# Antibody Fv mutants against elongation factor 1-delta

Target, elongation factor 1-delta: MRIGRPKKPVLIAKSSILLVCKPWDDETDMAKLEECVRSVQADGLLWGTSKLVPVGYGIRKLQIACVVEDDKVGTDLLEEEITKFEDYVNPEWIAAFNKI

Starting Fv, numbered sequentially along each chain: VH: QVQLQQPGAELVKPGASVKLSCKASGYTFTNSIIHWVKQRPGHGLEWIGEIQPKKGKTNYNEKIQKKATLTADKSSSTAFMQLSSLTSEDSAVYYCARKGLFSGMAVWGAGTTVTVSS VL: DILLTQSPAILSVSPGERVSFSCRASQSVETKLHWYQQRTNGSPRLLIKYAFLLVSGIPSRFSGSGSGTDFTLSINSVESEDIANYYCQQSEDRLTTFGSGTKLEIK

Computed backbone of the complex, before any changes:
Amino acid sequence: MRIGRPKKPVLIAKSSILLVCKPWDDETDMAKLEECVRSVQADGLLWGTSKLVPVGYGIRKLQIACVVEDDKVGTDLLEEEITKFEDYVNPEWIAAFNKI
Amino acid sequence: QVQLQQPGAELVKPGASVKLSCKASGYTFTNSIIHWVKQRPGHGLEWIGEIQPKKGKTNYNEKIQKKATLTADKSSSTAFMQLSSLTSEDSAVYYCARKGLFSGMAVWGAGTTVTVSS
Amino acid sequence: DILLTQSPAILSVSPGERVSFSCRASQSVETKLHWYQQRTNGSPRLLIKYAFLLVSGIPSRFSGSGSGTDFTLSINSVESEDIANYYCQQSEDRLTTFGSGTKLEIK
Repeated sequence: MRIGRPKKPVLIAKSSILLVCKPWDDETDMAKLEECVRSVQADGLLWGTSKLVPVGYGIRKLQIACVVEDDKVGTDLLEEEITKFEDYVNPEWIAAFNKI
Repeated sequence: QVQLQQPGAELVKPGASVKLSCKASGYTFTNSIIHWVKQRPGHGLEWIGEIQPKKGKTNYNEKIQKKATLTADKSSSTAFMQLSSLTSEDSAVYYCARKGLFSGMAVWGAGTTVTVSS
Repeated sequence: DILLTQSPAILSVSPGERVSFSCRASQSVETKLHWYQQRTNGSPRLLIKYAFLLVSGIPSRFSGSGSGTDFTLSINSVESEDIANYYCQQSEDRLTTFGSGTKLEIK
């Protein structure tokens, strides 16, 4: 007696990303910075929670999370779209990536 | 498309200086860090330093003898590395590379081969 | 600064075999470890960023894993075009550093 092969589950590989967004200076509008980041939209991209973290000298950094479907959202595309906000994005931003 | 253009070769005499160029196109020059990397024949990659073109801020590799001075010209979207007091040990390929926002040197120039010869 | 040690210096494999490259950091770099390919007379080419993220346009036979201090680049079925030197690079420290490199040879 042969047992039928189970239907192969559909696996969607996802990654979590934590962006740590440092402003250019202490006069940067951090609410507008977050608005710019969240305005980036793509199929398979979901923005999560955020918080402002003091780092001294009147500077705060934005920590913001997102989840991406790996086969839909390339990090190159996400990076390109974010860097278009030239007044807010500086090249010292940091990302942390984890598979889910 | 994002590109970094470097001249192919420079022949210089010992004790002289040379200024290497790295012309960026296809992106906003002031929003990326440009790195410079040395590779001697038959050797690995050695980080020289970086420049942030918007503010002109530089960081250099403290573990090697300082030979390089990094500058950027925003109006021409060009980064420069001046190498001074050249010796035969400075004969190498010198690359410029653009660091992406998410760290990683995704775009490299073709490199400039510097030959220091008497 | 953070020292990256790659081993072995030379890997020699047959076409179609799986190969793995090792990179070890002298202190944790979290996942801020990147892999490059450099063919003879070519510029370095970014393959893997953040330990495991495949760069757009890089063949799916390449993969990366690890975090902290131990990292692996793998090719699941080596092709002749993969003959190159492979370097790891860390971006945890402002003084970024490259590993010593591993040369891949095809028998």

All structures and binding effects here are model predictions, not experimental findings.

## Mutant 1

The predicted outcome of VH S32G + VH I33T + VL Y50S + VL S56E was a large loss of binding. VH Ile33 had rested against target Pro91 and VL Tyr50 against target Phe97, while the serines only grazed the target. The mutant could not be placed reliably. Shrinking both nonpolar contacts may have hurt, as may putting a glutamate near target Asp76.

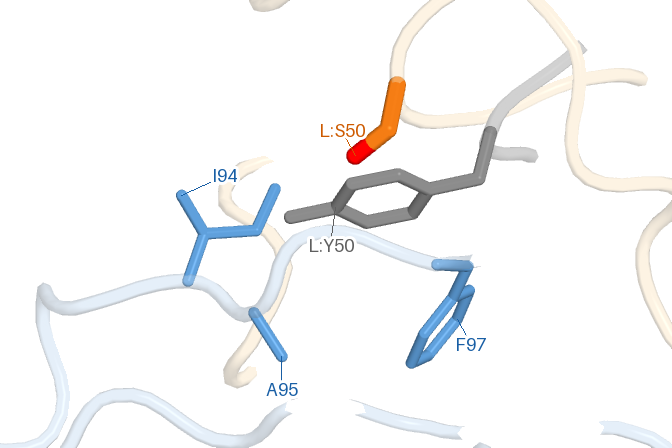
VL Y50S beside target Ile94, Ala95 and Phe97, with the old side chain gray, the new one orange and target residues blue. These views use one predicted model apiece and draw its polar contacts as dashes; the text follows the consensus of the predictions, so the two can differ.

## Mutant 2

Computed against the working design, still the starting Fv, VL K32M was strongly negative for binding. This CDR-L1 lysine had only brushed target Ile94 and Ala95, yet methionine left no dependable model of the complex. Methionine keeps much of the length and drops the charge, but such faint contacts do not explain the loss.

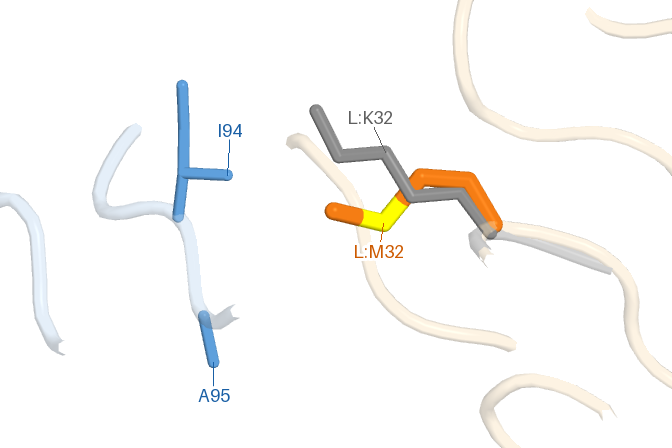
VL K32M laid onto the earlier pose, near target Ile94 and Ala95.

## Mutant 3

VH T28N + VH S32L + VH F102K + VL Y50I seemed to diminish predicted affinity sharply, and the binding mode became uncertain. VH Thr28 had hydrogen-bonded to target Glu86, and VH Phe102, in CDR-H3, had nestled among target Leu19, Thr75, Leu78, Glu79, Ala95 and Phe97. A charge in that largely nonpolar site is my first suspect, though the mutations were not separated.

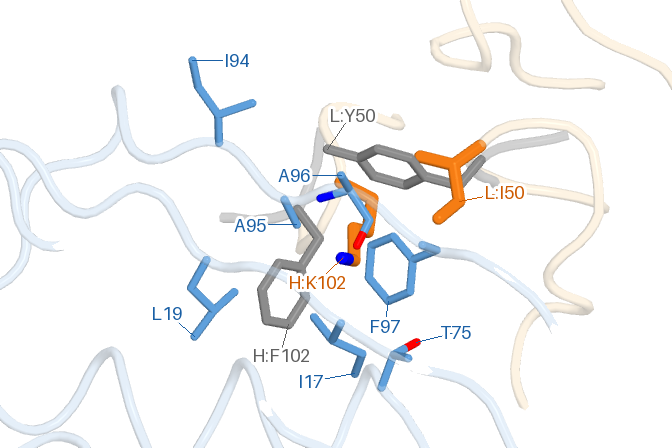
VH F102K and VL Y50I laid onto the earlier pose, with target residues including Leu19, Thr75 and Phe97.

## Mutant 4

The modelled binding of VH G100R was judged far worse than that of the working design. Gly100, in CDR-H3, had just reached target Glu79. Arginine might have paired with that acid, but no credible complex emerged. The loop may need the small size or backbone freedom of glycine.

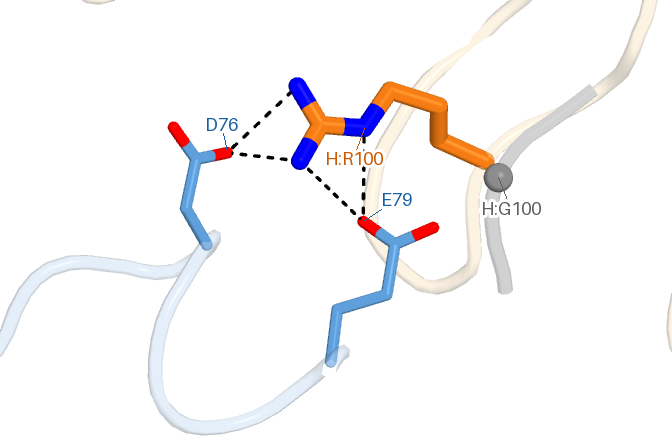
VH G100R near target Asp76 and Glu79.

## Mutant 5

VL L53V gave a looser predicted binder than the working design. Valine still met target Phe97, as this CDR-L2 leucine had, and VH Asn31 gained a hydrogen bond to the backbone of target Thr83. The contacts therefore offer no clear explanation, although the shorter side chain may cover the ring less well.

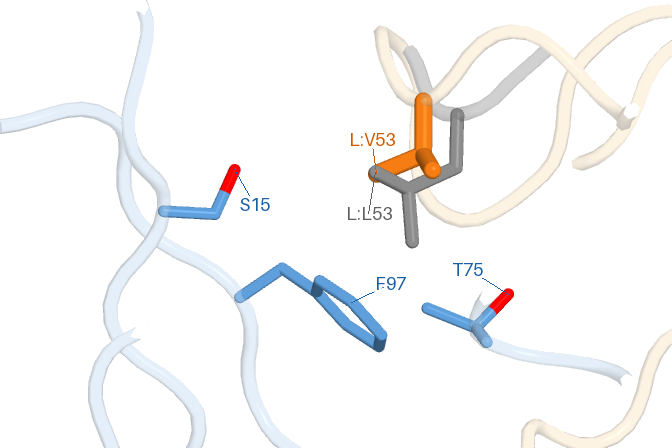
VL L53V with target Ser15, Thr75 and Phe97.

## Mutant 6

Versus the working design, VH I33P was predicted to be much the weaker binder. Ile33, in CDR-H1, had leaned on target Pro91, and the mutant had no well-defined placement. Proline reaches less far, lacks an amide hydrogen and constrains the backbone, any of which could have upset that contact.

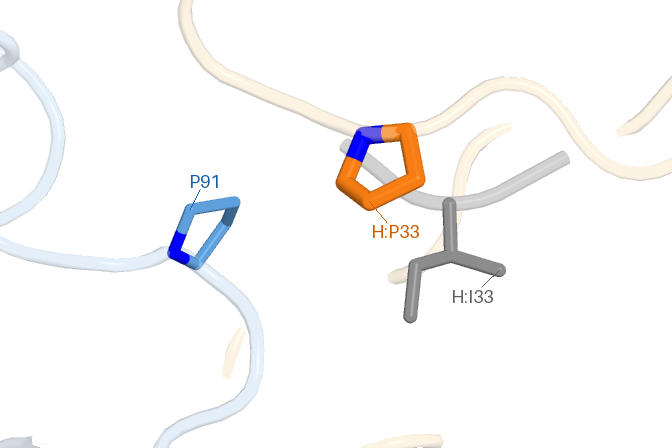
VH I33P beside target Pro91.

## Mutant 7

The computed outcome of VH K99M + VH F102R + VL K49N + VL S56V was a severe loss in engagement of the target. VL Lys49, a framework residue, had made a hydrogen bond to target Thr75 and a salt bridge with target Asp76, whereas VH Lys99 and VL Ser56 were peripheral. No trustworthy pose remained. Asparagine cannot keep a salt bridge, and a cation again replaced VH Phe102, so either could have been costly.

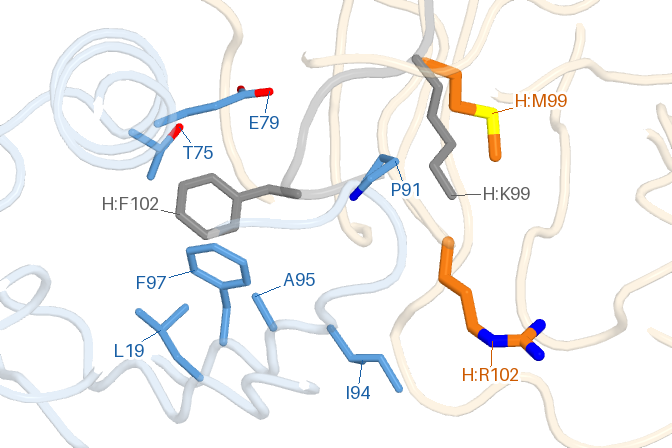
VH F102R and VH K99M laid onto the earlier pose, with target residues including Leu19, Glu79, Pro91 and Phe97.

## Mutant 8

In the computed comparison, VH N31I was positive for binding, and it became the working design. Asn31, in CDR-H1, had only skimmed target Thr83, Glu86 and Pro91. Isoleucine settled against Thr83, on a target helix. Threonine offers a methyl group as well as a hydroxyl, so I would attribute the gain to better nonpolar contact.

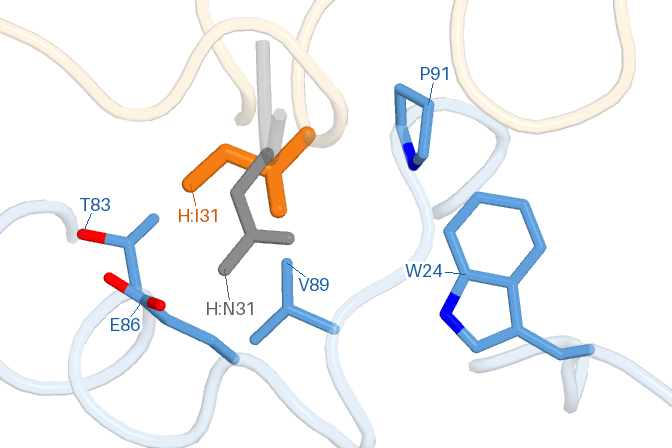
VH N31I among target Trp24, Thr83, Glu86, Val89 and Pro91.

## Mutant 9

VH I31N + VH Q52N + VH L101I + VL L53I appeared to reduce modelled affinity greatly, leaving no convincing complex. The reversion removed the isoleucine that met target Thr83. VH Gln52 had lain against target Trp24 and Pro91, which asparagine might not reach. The other mutations reshaped leucines touching target Glu79, Thr83 and Val89 (VH 101) and Phe97 (VL 53). Their individual effects remained unknown.

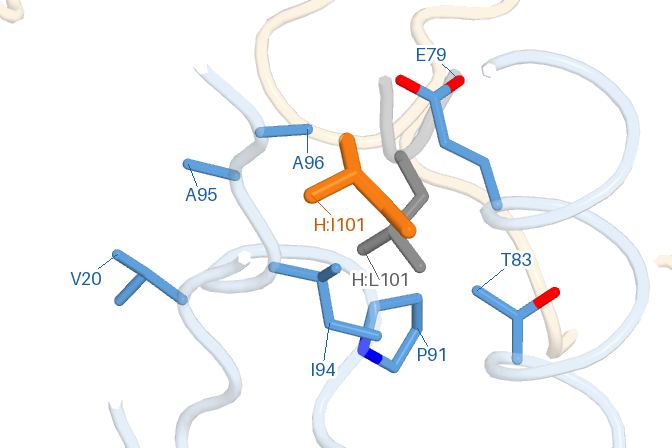
VH L101I with target residues including Glu79, Thr83 and Pro91.

## Mutant 10

The predicted binding of VH S103D was judged better, and it was carried forward alongside VH Ile31. Ser103, in CDR-H3, had grazed target Glu79, and the aspartate made no steady target contact. Elsewhere, VH Lys99 gained a hydrogen bond to the backbone of target Pro91. VH Leu101 exchanged target Val89 for Ile82, which VH Phe102 released. The benefit was probably indirect, through a reseating of the loop.

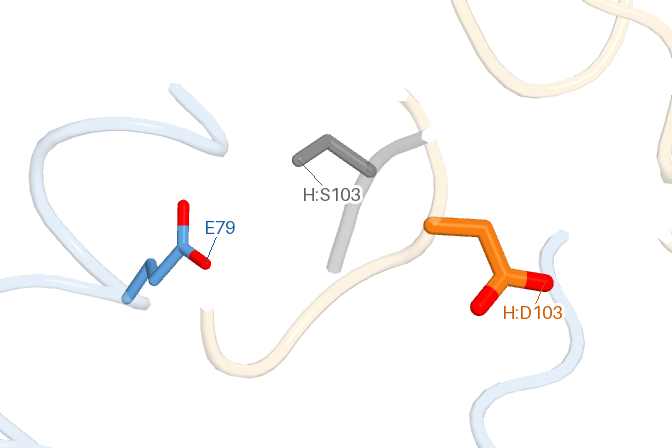
VH S103D near target Glu79.

## Mutant 11

VH L101P produced a far looser binder in the prediction, with no settled orientation on the target. Leu101 had contacted target Glu79, Ile82 and Trp93, and its backbone had hydrogen-bonded to Glu79. Proline would probably fill less of this site and could distort CDR-H3 right beside VH Phe102.

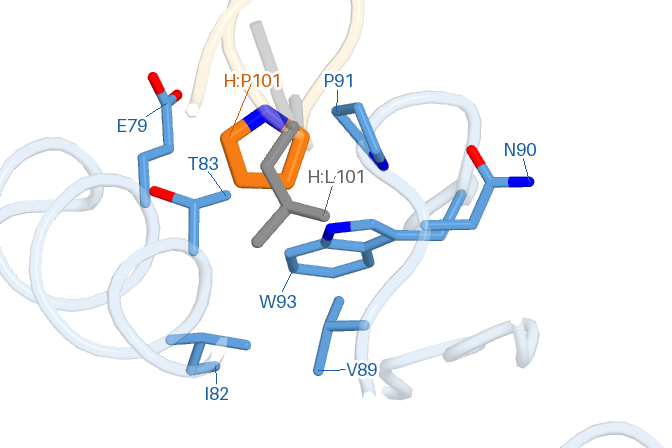
VH L101P with target residues including Glu79, Ile82 and Trp93.

## Mutant 12

Against the working design, VH L101K was expected to bind much more weakly. The nearby target Glu79 might have welcomed lysine, but the model found no reliable arrangement. Leucine had also covered target Ile82 and Trp93, and burying a charge against those side chains probably costs more than an ion pair could return.

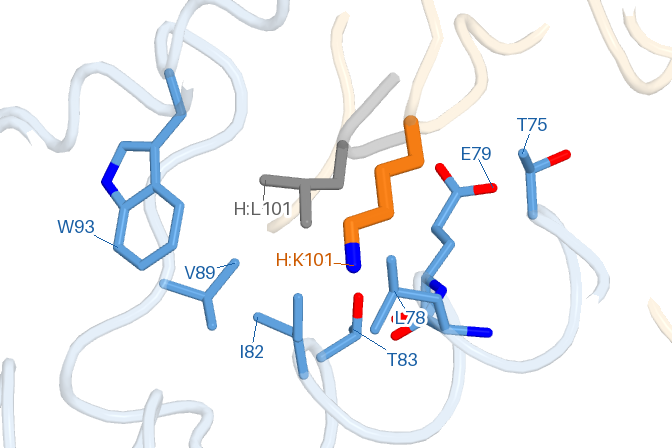
VH L101K laid onto the earlier pose, with target residues including Glu79, Ile82 and Trp93.

## Mutant 13

For VH T30D + VH I31K + VL T31N + VL Y50F, the predicted outcome was a large loss of engagement, and the pose was unresolved. Charges replaced VH Ile31, against target Thr83, and VH Thr30, at the fringe of target Trp24 and Pro91. VL Thr31 had hydrogen-bonded to the backbone of target Phe97, and VL Tyr50 had covered target Ala95 and Phe97. Losing the hydrophobic residue at VH 31 is one plausible cause among several.

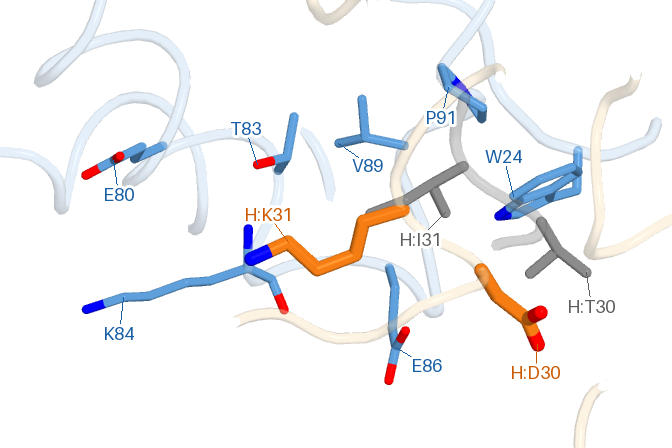
VH I31K and VH T30D with target residues including Trp24, Thr83, Glu86 and Pro91.

## Mutant 14

Computed against the working design, VH I31L + VH S32A + VH I33L + VH L101I was positive for binding, and all four mutations were kept. In VH, Leu31 reached target Glu86 as well as Thr83, Leu33 stayed against target Pro91, and Ala32 remained marginal. Ile101 retained target Glu79, Ile82 and Trp93 without the backbone hydrogen bond, so that bond was evidently dispensable here.

VH Arg98 gained a salt bridge with target Glu79, while VL Lys49 lost its bridge to target Asp76 and VH Gln52 left target Pro91. The swaps may have refined the nonpolar fit, but none can be credited alone. L101I had also been in mutant 9, so that loss may have owed more to its companions.

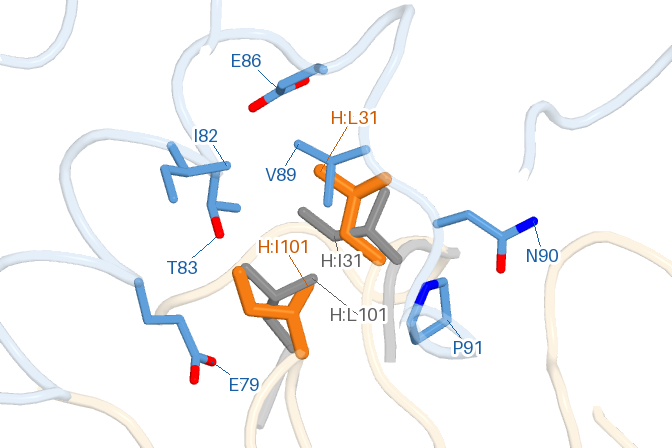
VH L101I and VH I31L with target residues including Glu79, Ile82, Thr83 and Glu86.

## Mutant 15

VH L33F + VH Q52N + VL T31N + VL L53I seemed to lower predicted affinity steeply, and the complex could not be modelled with confidence. Phenylalanine may have crowded target Pro91, where VH Leu33 had sat. The asparagines may have disturbed the contact of VH Gln52 with target Trp24 and the bond from VL Thr31 to the target Phe97 backbone. VL Leu53, against that same phenylalanine, also changed shape, so the cause stayed ambiguous.

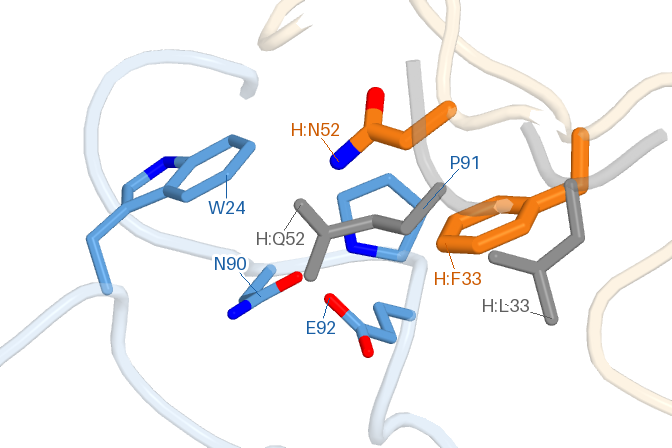
VH L33F and VH Q52N with target Trp24, Asn90, Pro91 and Glu92.

## Mutant 16

The computed binding of VH L33I + VH K57R + VH G100D + VL L53D was judged far worse, with no secure pose. VH Lys57 had paired with target Glu92 while lying close to target Lys22; arginine kept that charge, and VH Ile33 had been tolerated before. I would sooner suspect the aspartates, one near the like-charged target Glu79 and the other replacing a leucine against target Phe97, though neither was isolated.

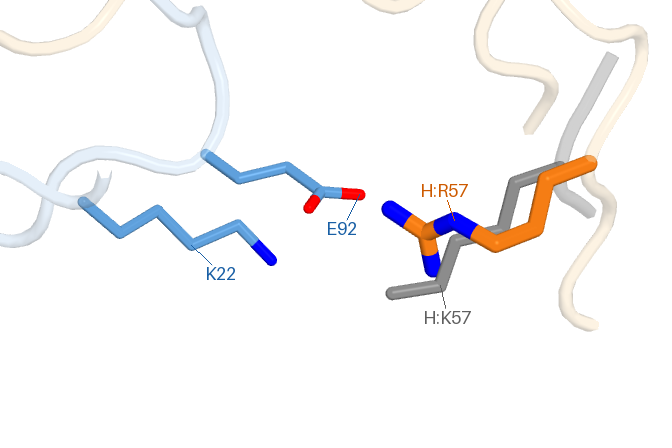
VH K57R laid onto the earlier pose, near target Lys22 and Glu92.

## The final design

Mutant 14 was the best overall, with a confidently modelled interface and far better predicted binding than the starting Fv. It carried VH N31L + S32A + I33L + L101I + S103D, with VL unchanged.

Final Fv: VH: QVQLQQPGAELVKPGASVKLSCKASGYTFTLALIHWVKQRPGHGLEWIGEIQPKKGKTNYNEKIQKKATLTADKSSSTAFMQLSSLTSEDSAVYYCARKGIFDGMAVWGAGTTVTVSS VL: DILLTQSPAILSVSPGERVSFSCRASQSVETKLHWYQQRTNGSPRLLIKYAFLLVSGIPSRFSGSGSGTDFTLSINSVESEDIANYYCQQSEDRLTTFGSGTKLEIK

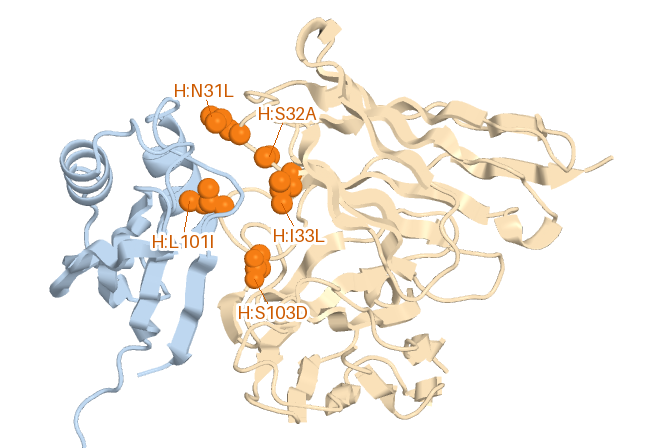
The whole final complex, with the target pale blue, the binder pale orange and side chains that differ from the start as orange spheres.

## What the target wants

The predictions favored a hydrophobic center: phenylalanine at VH 102 among target Leu19, Leu78, Ala95 and Phe97, and leucine or isoleucine at VH 101 against target Ile82 and Trp93. The same aliphatic pair suited VH 31, against target Thr83, and VH 33, against target Pro91. VL Tyr50, Phe52 and Leu53 enclosed target Phe97, while VH Gln52, Lys54 and Lys55 flanked target Trp24.

Polar contacts surrounded this center. VH Arg98 and Lys57 paired with target Glu79 and Glu92, and VH Thr28 and VL Lys49 hydrogen-bonded to target Glu86 and Thr75. VH Lys99 and VL Thr31 bonded to the target backbone at Pro91 and Phe97. Aspartate was favored at VH 103 despite making no steady target contact.

Single mutations argued against proline at VH 33 or 101, lysine at VH 101, arginine at VH 100, methionine at VL 32 and valine at VL 53. Charges at VH 31, VH 102 and VL 53 also looked unfavorable, though only in combinations. Overall, the predictions favored modest changes among aliphatic side chains, with the aromatic contacts preserved and charge kept to the rim.